Target, an RNA-binding protein from Paraburkholderia (possibly just one domain of it): MMHMLLSNIEPGTTGDEIRDLIVKYGFPEFDEIAFLEGDGSQPAVSLIFNSIDGAALSSLQSRLHHLYWKNRRITAVVGRERFI

Starting design, an antibody Fv with a heavy chain (HC) and a light chain (LC), each numbered sequentially: VH: DVQLQESGPSLVKPSQTLSLTCSVTGDSVTRYLYSWIRKFPGNRLEYMGYVSSSGDTFYNPSLKSRISITRDTSKNQYYLDLNSVTTEDTATYYCANEVPFYWGQGTLVTVSA VL: DIVLTQSPATLSVTPGNSVSLSCRASQSVYSALHWYQQKSHESPRLLIKAASWRDSGIPSRFSGSGSGTDFTLSINSVETEDFGMYFCQQFFSNPFTFGGGTKLEIK

Modelled complex:
Amino acid sequence: MMHMLLSNIEPGTTGDEIRDLIVKYGFPEFDEIAFLEGDGSQPAVSLIFNSIDGAALSSLQSRLHHLYWKNRRITAVVGRERFI
Amino acid sequence: DVQLQESGPSLVKPSQTLSLTCSVTGDSVTRYLYSWIRKFPGNRLEYMGYVSSSGDTFYNPSLKSRISITRDTSKNQYYLDLNSVTTEDTATYYCANEVPFYWGQGTLVTVSA
Amino acid sequence: DIVLTQSPATLSVTPGNSVSLSCRASQSVYSALHWYQQKSHESPRLLIKAASWRDSGIPSRFSGSGSGTDFTLSINSVETEDFGMYFCQQFFSNPFTFGGGTKLEIK
């Protein structure tokens, strides 16, 4: 089980948009998603992948880190623990 | 809206370094991952490597000791250097963005004595 | 490296008929597979993104299906401009790899 945190997401972004983004960049579909609003100015999403190993997820993560998407430069971080 | 254009020599001698430039217009070279791909005679395609948005590089292990990909953000360009070429490096070279989505026109490079 | 095997190597078809092109991966690439068309002396043209998403401006007679290891490009009612080479490409694992291609030619 691996986790990825995408940060600096445009407010109002849907789970479907997140799924479409990561699949477009070669990820499998996530198994769980949680939105982390914070103060609302830089929302994040926490994604869980049950069937992909850490090396594969780390390689894929590098494609999203600092990617410009929906007028924002997003960040991506992977780990073994949930980002809450 | 992104446009990619390869430039560089069409003829390189064996043992020299093949150096190509990709000029990017319509977007910043720092916003996306940018790639080099080549097509050999006989229609075989090979992915060579990329430079990511953060500036990290990946090189195909088959080329790792010979390949370098760099960028110049002020010129909005990125570059391919392939060292110690042989006639087996004769191919059409393409720059491309992302995974990839858009390809340049390609430039034929012939390696010949 | 993930090997992509395309079949058939050559497909001869009369315009108006429909065809299916196969791409099989040596291990799962999930949906991370593109289909390209390439005609002589042109750069590859992206047809289908991520297994099934038709790229902008691509005619609706082109469609992609499959996931994991088995993928299909379908061309409904082939037109004369469709003849040329077709490649699949996986982008799940580095290095990205391409299939050997299928040549679509007039019968």
């Amino acid at each position: 089980m691996m986790h990825m945190l995408l940060s600096n997401i445009e407010p109002g972004t849907t789970g479907d948009e997140i799924r479409d983004l990561i699949v477009k960049y070669g990820f499998p579909e996530f198994d769980e998603i949680a939105f982390l609003e914070g103060d609302g100015s830089q929302p994040a999403v926490s994604l869980i992948f049950n069937s992909i190993d850490g090396a594969a997820l780390s390689s894929l993560q590098s494609r999203l880190h600092h990617l410009y998407w929906k007028n924002r430069r997003i960040t991506a971080v992977v780990g073994r623990e949930r980002f809450i | 809206d992104v446009q990619l254009q390869e430039s560089g020599p069409s003829l390189v001698k064996p043992s020299q370094t093949l150096s190509l430039t990709c000029s990017v217009t319509g977007d910043s070279v720092t916003r996306y991952l940018y790639s080099w791909i080549r097509k050999f005679p006989g229609n075989r395609l090979e992915y060579m490597g990329y430079v990511s948005s953060s500036g990290d590089t990946f090189y195909n292990p088959s080329l790792k000791s010979r390949i370098s990909i760099t960028r110049d953000t002020s010129k909005n360009q990125y570059y391919l250097d392939l060292n110690s070429v042989t006639t087996e490096d004769t191919a059409t070279y393409y720059c491309a963005n992302e995974v990839p989505f858009y390809w340049g026109q390609g430039t034929l490079v012939t390696v010949s004595a | 490296d993930i090997v992509l095997t395309q079949s058939p190597a050559t497909l001869s078809v009369t315009p108006g008929n429909s065809v299916s092109l196969s791409c099989r991966a040596s291990q799962s690439v999930y949906s991370a597979l593109h289909w390209y068309q390439q005609k002589s002396h042109e750069s590859p043209r992206l047809l289908i993104k991520a297994a099934s998403w038709r790229d902008s401006g691509i005619p609706s007679r082109f469609s992609g299906s499959g996931s994991g290891t088995d993928f299909t490009l379908s061309i409904n009612s082939v037109e004369t401009e469709d003849f040329g080479m077709y490649f699949c490409q996986q982008f799940f694992s580095n290095p990205f790899t391409f299939g050997g291609g299928t040549k679509l030619e007039i019968k």

The site includes a helical stretch of the target from Asp20 to Tyr25, loop residues Gly26, Pro28 and Ile52, a helical patch from Ser59 to Arg63, and strand residues His66 to Tyr68 and Arg73. The starting HC lies mainly along the strands, and the LC over the helices and loops. Every structure and binding outcome here is a computational prediction, and none comes from an assay.

What happens to the starting design with tyrosine in place of HC Leu33 and valine in place of LC Phe91? Predicted affinity decreases sharply, and no reliable pose emerges. Leu33 originally rests against target Arg63, while Phe91 covers target Lys24, Tyr25 and Gly26 and hydrogen-bonds to Arg63 through its backbone. Tyrosine may crowd the arginine and valine may leave a gap, but their effects cannot be separated.

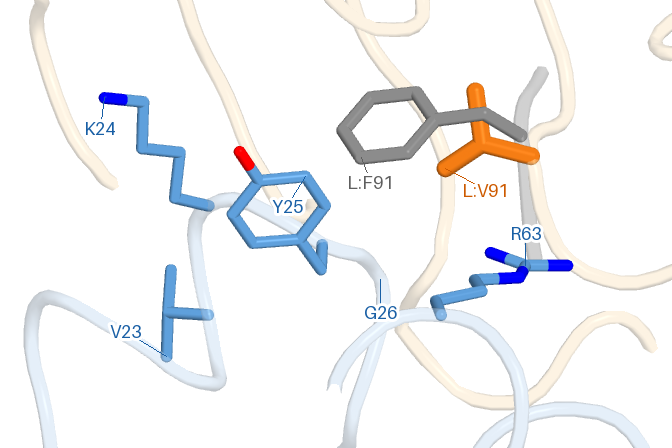
Valine in place of LC Phe91 near target Lys24, Tyr25, Gly26 and Arg63, with the old side chain gray, the new one orange and target residues blue. These views use one predicted model apiece and draw its polar contacts as dashes; a bond that most other predictions lack is treated as absent in the text.

How does the starting design fare with leucine in place of LC Ser31 and aspartate in place of LC Trp53? It is a much poorer predicted binder, with no dependable placement. Ser31 only grazes target Val23, but Trp53 lies against target Asp20 and Lys24. Aspartate gives up that broad ring and brings a negative charge toward Asp20, a plausible cost, though leucine may also contribute.

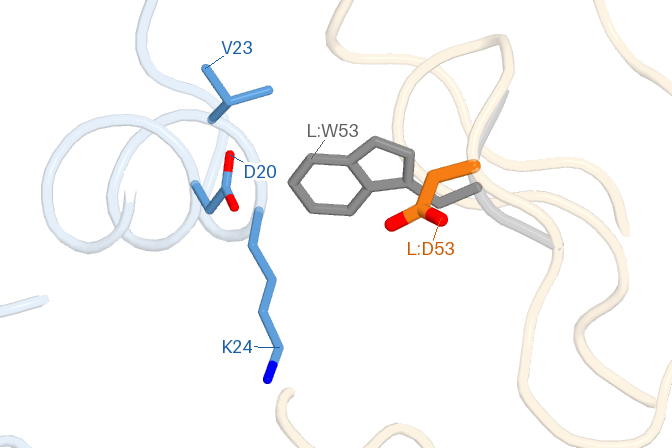
Aspartate in place of LC Trp53, overlaid on the earlier pose beside target Asp20, Val23 and Lys24.

What about aspartate in place of HC Glu98 and tyrosine in place of LC Phe92? The design is far less likely to bind, by the model, and its pose is uncertain. Glu98 hydrogen-bonds to target Tyr25, which the shorter aspartate may not reach. Phe92 sits against target Ile52 and Leu60, nonpolar neighbors that offer little to an added hydroxyl. Either replacement could be responsible.

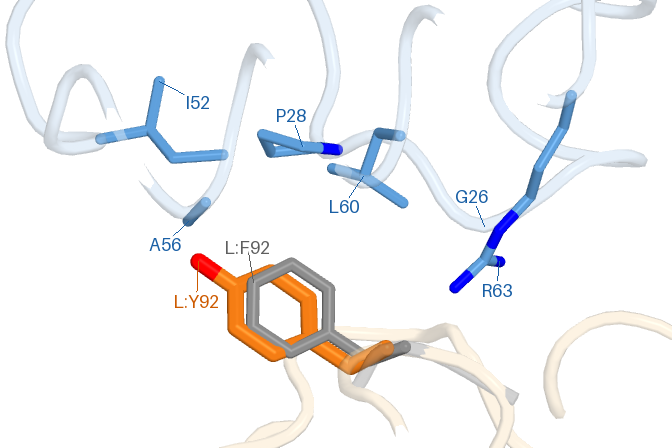
Tyrosine in place of LC Phe92, overlaid on the earlier pose near target Pro28, Ile52, Leu60 and Arg63.

What follows from glycine in place of HC Ser52 and lysine in place of HC Ser53? The modelled interaction gets much weaker, leaving no trustworthy pose. In the starting design, Ser52 brushes target Ser62 and Ser53 touches target His66. Glycine could loosen this CDR-H2 loop, and a long, charged lysine could be hard to fit so close to the strand.

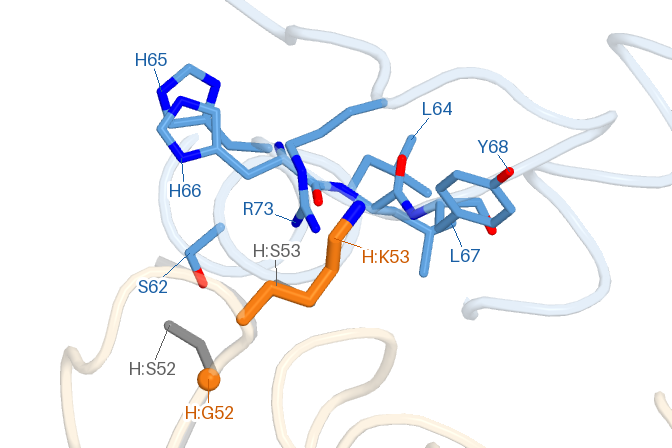
Glycine in place of HC Ser52 and lysine in place of HC Ser53, overlaid on the earlier pose near target Ser62, His66 and Leu67.

What does glutamate in place of LC Ser31 do alone? The design is expected to be a much weaker binder, and it finds no settled position. Serine's marginal contact with target Val23 does not explain so large a loss. Glutamate may be too long here, or its charge may be unwelcome near target Glu29.

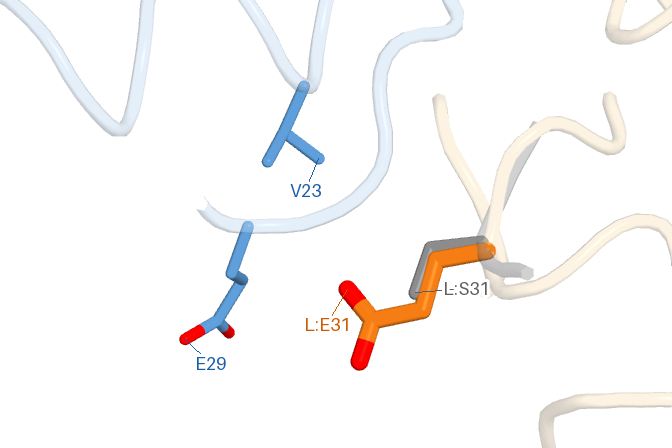
Glutamate in place of LC Ser31, overlaid on the earlier pose with target Val23 and Glu29.

How does leucine in place of LC Phe91 compare with the start? Predicted affinity decreases steeply, and the complex cannot be placed with confidence. Leucine stays hydrophobic but lacks the flat ring that spreads over target Lys24, Tyr25 and Gly26. Since nothing else changes, this position seems to need phenylalanine's shape as well as its nonpolar character.

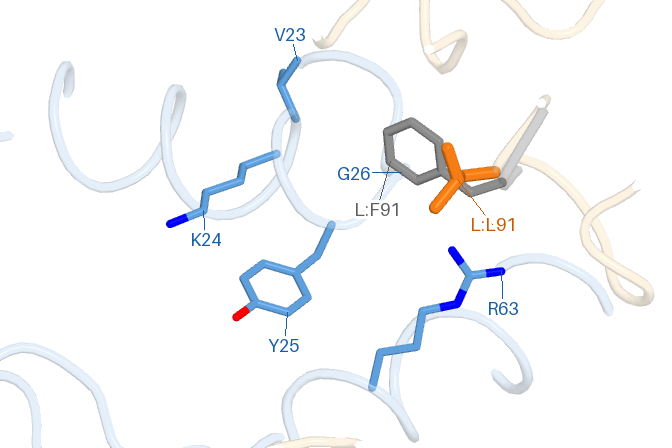
Leucine in place of LC Phe91, overlaid on the earlier pose near target Lys24, Tyr25, Gly26 and Arg63.

And threonine in place of LC Ser31? This is a better predicted binder and becomes the best design so far. Like serine, threonine only skims target Val23, so the contacts do not account for the gain. It keeps a small, neutral side chain with a hydroxyl, and its extra methyl group may steady the loop. Later designs carry Thr31 forward.

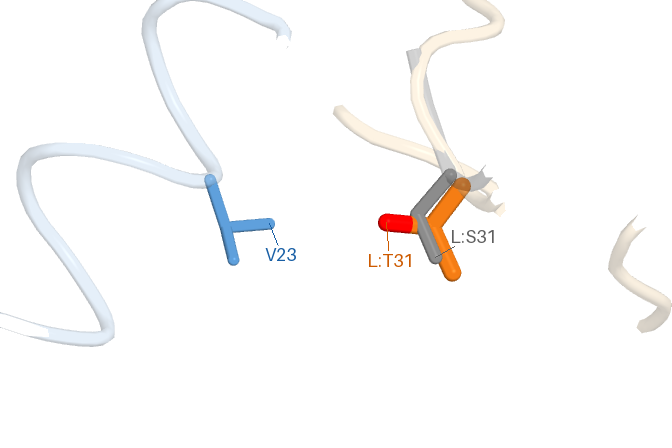
Threonine in place of LC Ser31 beside target Val23.

What comes of adding arginine in place of HC Tyr32 and threonine in place of HC Ser52? The design is much less likely to bind, by the model, than the best so far, and has no reliable pose. Tyr32 leans on target Leu67, and arginine would trade that aromatic surface for a flexible, charged chain. Ser52 hardly meets target Ser62, but a cost from threonine's branching cannot be excluded.

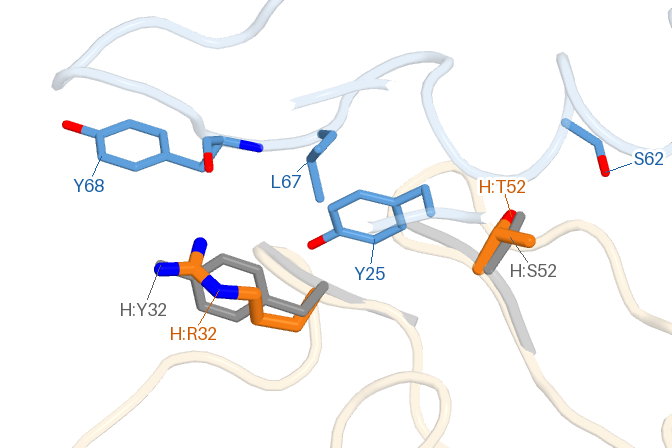
Arginine in place of HC Tyr32 and threonine in place of HC Ser52, overlaid on the earlier pose near target Tyr25, Ser62, Leu67 and Tyr68.

What is the effect of valine in place of HC Arg31 and glutamate in place of LC Phe96? The modelled interaction gets far weaker, with no convincing arrangement. Arg31 lies along target Tyr68, their backbones hydrogen-bonded, and Phe96 rests on target Arg63. Valine offers less surface to the tyrosine. Glutamate could in principle pair with Arg63, but any such benefit evidently fails to offset what these replacements lose.

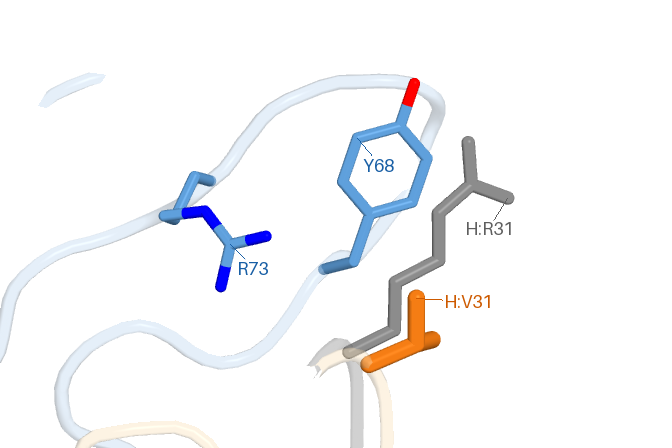
Valine in place of HC Arg31, overlaid on the earlier pose near target Tyr68 and Arg73.

How does the best design so far respond to methionine in place of LC Phe92? It becomes a much poorer predicted binder, and its pose shifts. Methionine keeps the contact with target Leu60 and the backbone hydrogen bond to Arg63, but loses Ile52. Farther away, HC Thr30 and Arg31 lose their backbone hydrogen bonds to target Arg73 and Tyr68, and HC Tyr32 leaves Leu67. The rigid ring thus appears to help align the whole Fv.

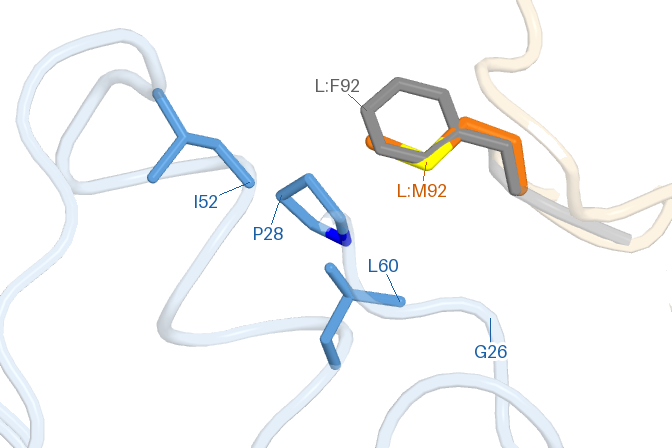
Methionine in place of LC Phe92 near target Gly26, Pro28, Ile52 and Leu60.

What happens with alanine in place of HC Ser53 and methionine in place of HC Val99? Predicted affinity increases, making this the best design so far, and both replacements are kept. Alanine retains serine's contact with target His66. Where valine only brushes target Lys24, Tyr25 and Arg63, the longer methionine settles against Tyr25 and Arg63, plausibly filling spare room. HC Ser54 also gains target His65, and LC Tyr30 gains a hydrogen bond to the backbone of target Ser51. Neither replacement can be credited alone.

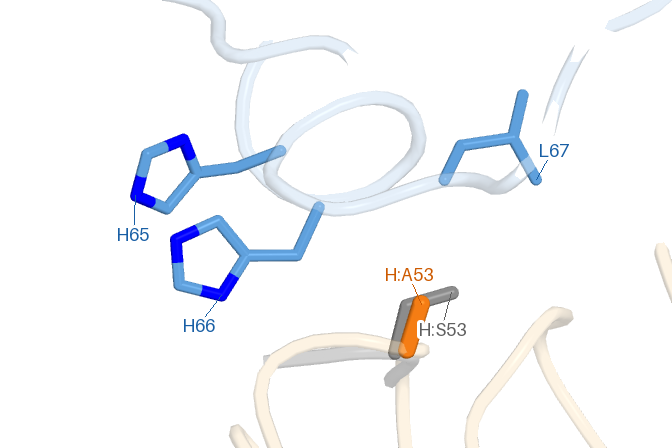
Alanine in place of HC Ser53 near target His65, His66 and Leu67.

What about lysine in place of HC Arg31 and glutamate in place of LC Tyr30? The result is expected to be a far weaker binder, with its position unresolved. Lysine preserves the charge but lacks arginine's flat end group, which may suit target Tyr68. Glutamate removes a ring that touches target Pro28 and Ile52, and lacks the hydroxyl that could donate a hydrogen bond to the Ser51 backbone.

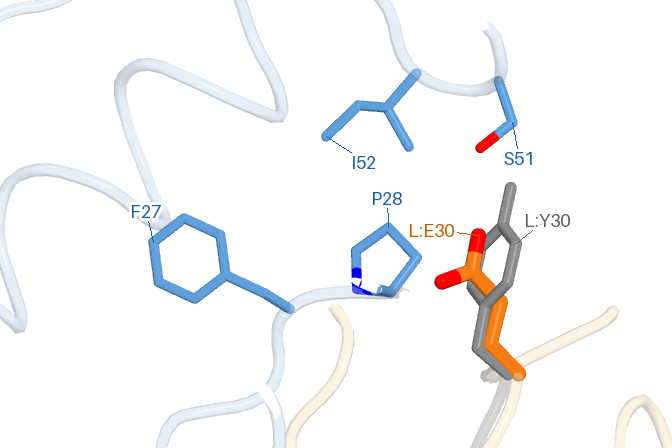
Glutamate in place of LC Tyr30, overlaid on the earlier pose near target Phe27, Pro28, Ser51 and Ile52.

How do asparagine in place of HC Leu33 and tyrosine in place of LC Phe92 fare together? Predicted affinity decreases greatly, and no firm pose remains. Asparagine makes leucine's contact surface for target Arg63 polar, while tyrosine again brings a hydroxyl toward target Ile52 and Leu60. Both designs containing Tyr92 do badly, which casts suspicion on it, although each has another replacement too.

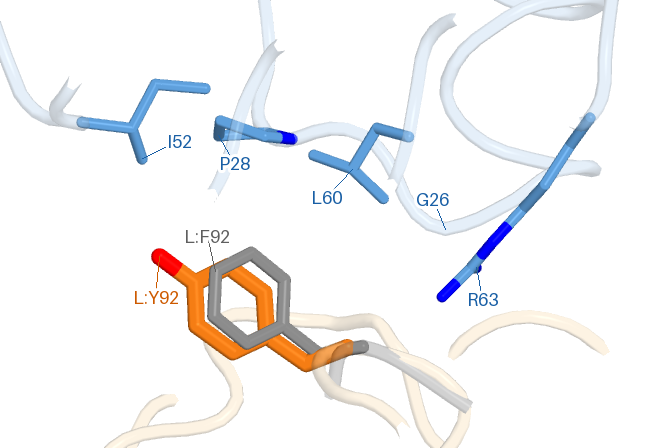
Tyrosine in place of LC Phe92, overlaid on the earlier pose near target Ile52, Leu60 and Arg63.

What does lysine in place of HC Tyr32 do by itself? By the model, the design is far less likely to bind. The Fv takes a different pose, in which lysine makes no lasting contact with the target. Together with the earlier design containing arginine here, this suggests that a flexible, positive side chain is a poor substitute for the ring against target Leu67.

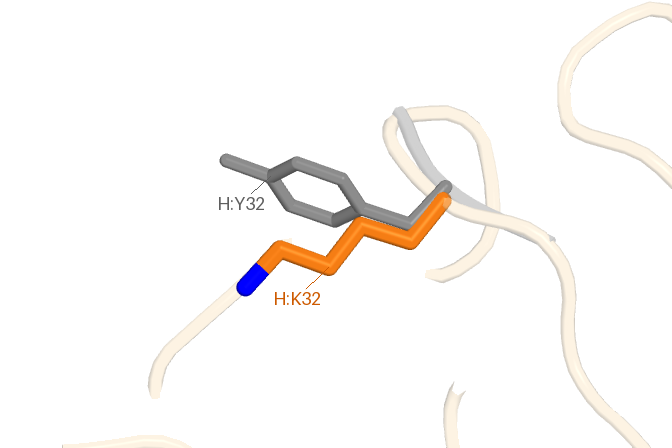
Lysine in place of HC Tyr32, with the old binder overlaid on the new pose and no target residue close enough to draw.

What results from proline in place of HC Ala53 and glutamate in place of HC Phe101? The modelled interaction gets stronger, and both replacements enter the best design so far. Proline keeps target His66 and also reaches Leu67, perhaps while stiffening the loop. Glutamate only grazes target Lys24, which phenylalanine rests against; their opposite charges might help, but no salt bridge appears. LC Tyr30 now also packs against target Ser51, while HC Ser54 loses His65. Each replacement's share of the gain is unknown.

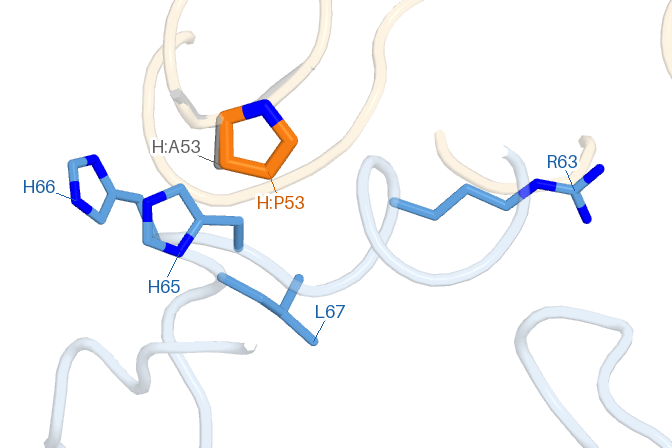
Proline in place of HC Ala53 near target Arg63, His65, His66 and Leu67.

What happens with lysine in place of HC Leu33 and isoleucine in place of LC Phe96? The design is a far poorer predicted binder and adopts another pose. Both original residues touch target Arg63. Now lysine hydrogen-bonds to the backbone of target Gly12, outside the site, and isoleucine has no stable partner. Charge repulsion from Arg63, loss of the ring, or both could explain the move.

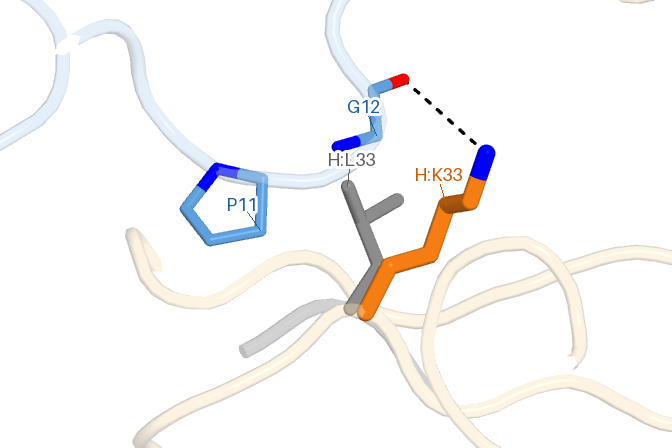
Lysine in place of HC Leu33 near target Pro11 and Gly12, with the old binder overlaid on the new pose.

How does the design fare with leucine in place of HC Tyr50 and tryptophan in place of LC Phe91? It is expected to be a much weaker binder, without a dependable pose. Tyr50 only lightly touches target Ser62 and Arg63, though it may support neighboring loops. Tryptophan stays aromatic but may be too bulky for phenylalanine's place against target Tyr25 and Gly26. The two effects remain entangled.

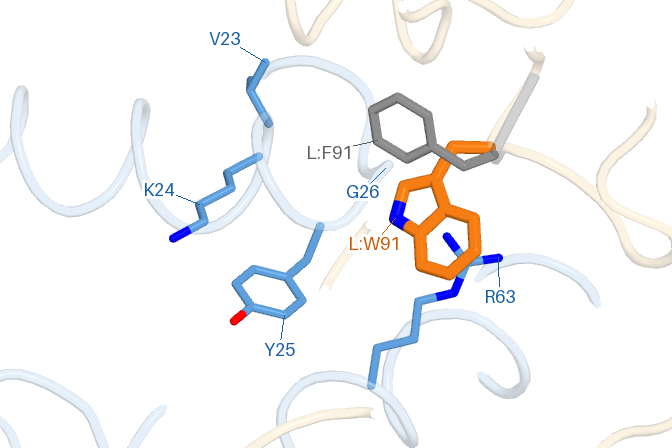
Tryptophan in place of LC Phe91 near target Lys24, Tyr25, Gly26 and Arg63.

The best design overall carries LC Thr31 with HC Pro53, Met99 and Glu101. It is a far better predicted binder than the start, and its interface is modelled with confidence.

Its sequences are: VH: DVQLQESGPSLVKPSQTLSLTCSVTGDSVTRYLYSWIRKFPGNRLEYMGYVSPSGDTFYNPSLKSRISITRDTSKNQYYLDLNSVTTEDTATYYCANEMPEYWGQGTLVTVSA VL: DIVLTQSPATLSVTPGNSVSLSCRASQSVYTALHWYQQKSHESPRLLIKAASWRDSGIPSRFSGSGSGTDFTLSINSVETEDFGMYFCQQFFSNPFTFGGGTKLEIK

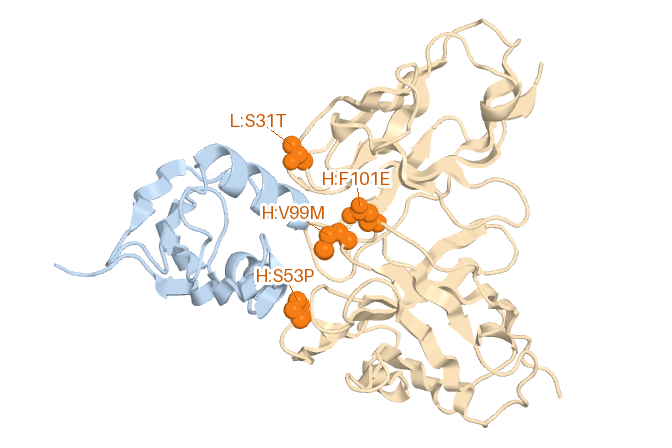
The whole final complex, with the target pale blue, the binder pale orange and side chains that differ from the start as orange spheres.

For this target, the predictions favor surrounding Arg63 with the nonpolar side chains of HC Leu33, HC Met99 and LC Phe96, with hydrogen bonds from LC Asn94 and the backbones of LC Phe91 and Phe92. They favor aromatic rings at LC Phe91 over target Tyr25 and Gly26, LC Phe92 against Ile52 and Leu60, and HC Tyr32 against Leu67, each supported by a single replacement. With less direct evidence, they favor keeping LC Tyr30 by target Pro28 and Ser51, LC Trp53 by Asp20 and Val23, and the hydrogen bonds from HC Thr30 to Arg73, HC Arg31 to Tyr68 and HC Glu98 to Tyr25.

The predicted gains come with compact, neutral residues at LC position 31 and HC position 53, a longer nonpolar chain at HC position 99 and glutamate at HC position 101, though only LC Thr31 is tested alone. The predictions argue against trading the central phenylalanines for aliphatic chains, or placing glutamate at LC position 31 or lysine at HC position 32. More tentatively, they discourage enlarging those rings or crowding target Arg63 with charged side chains.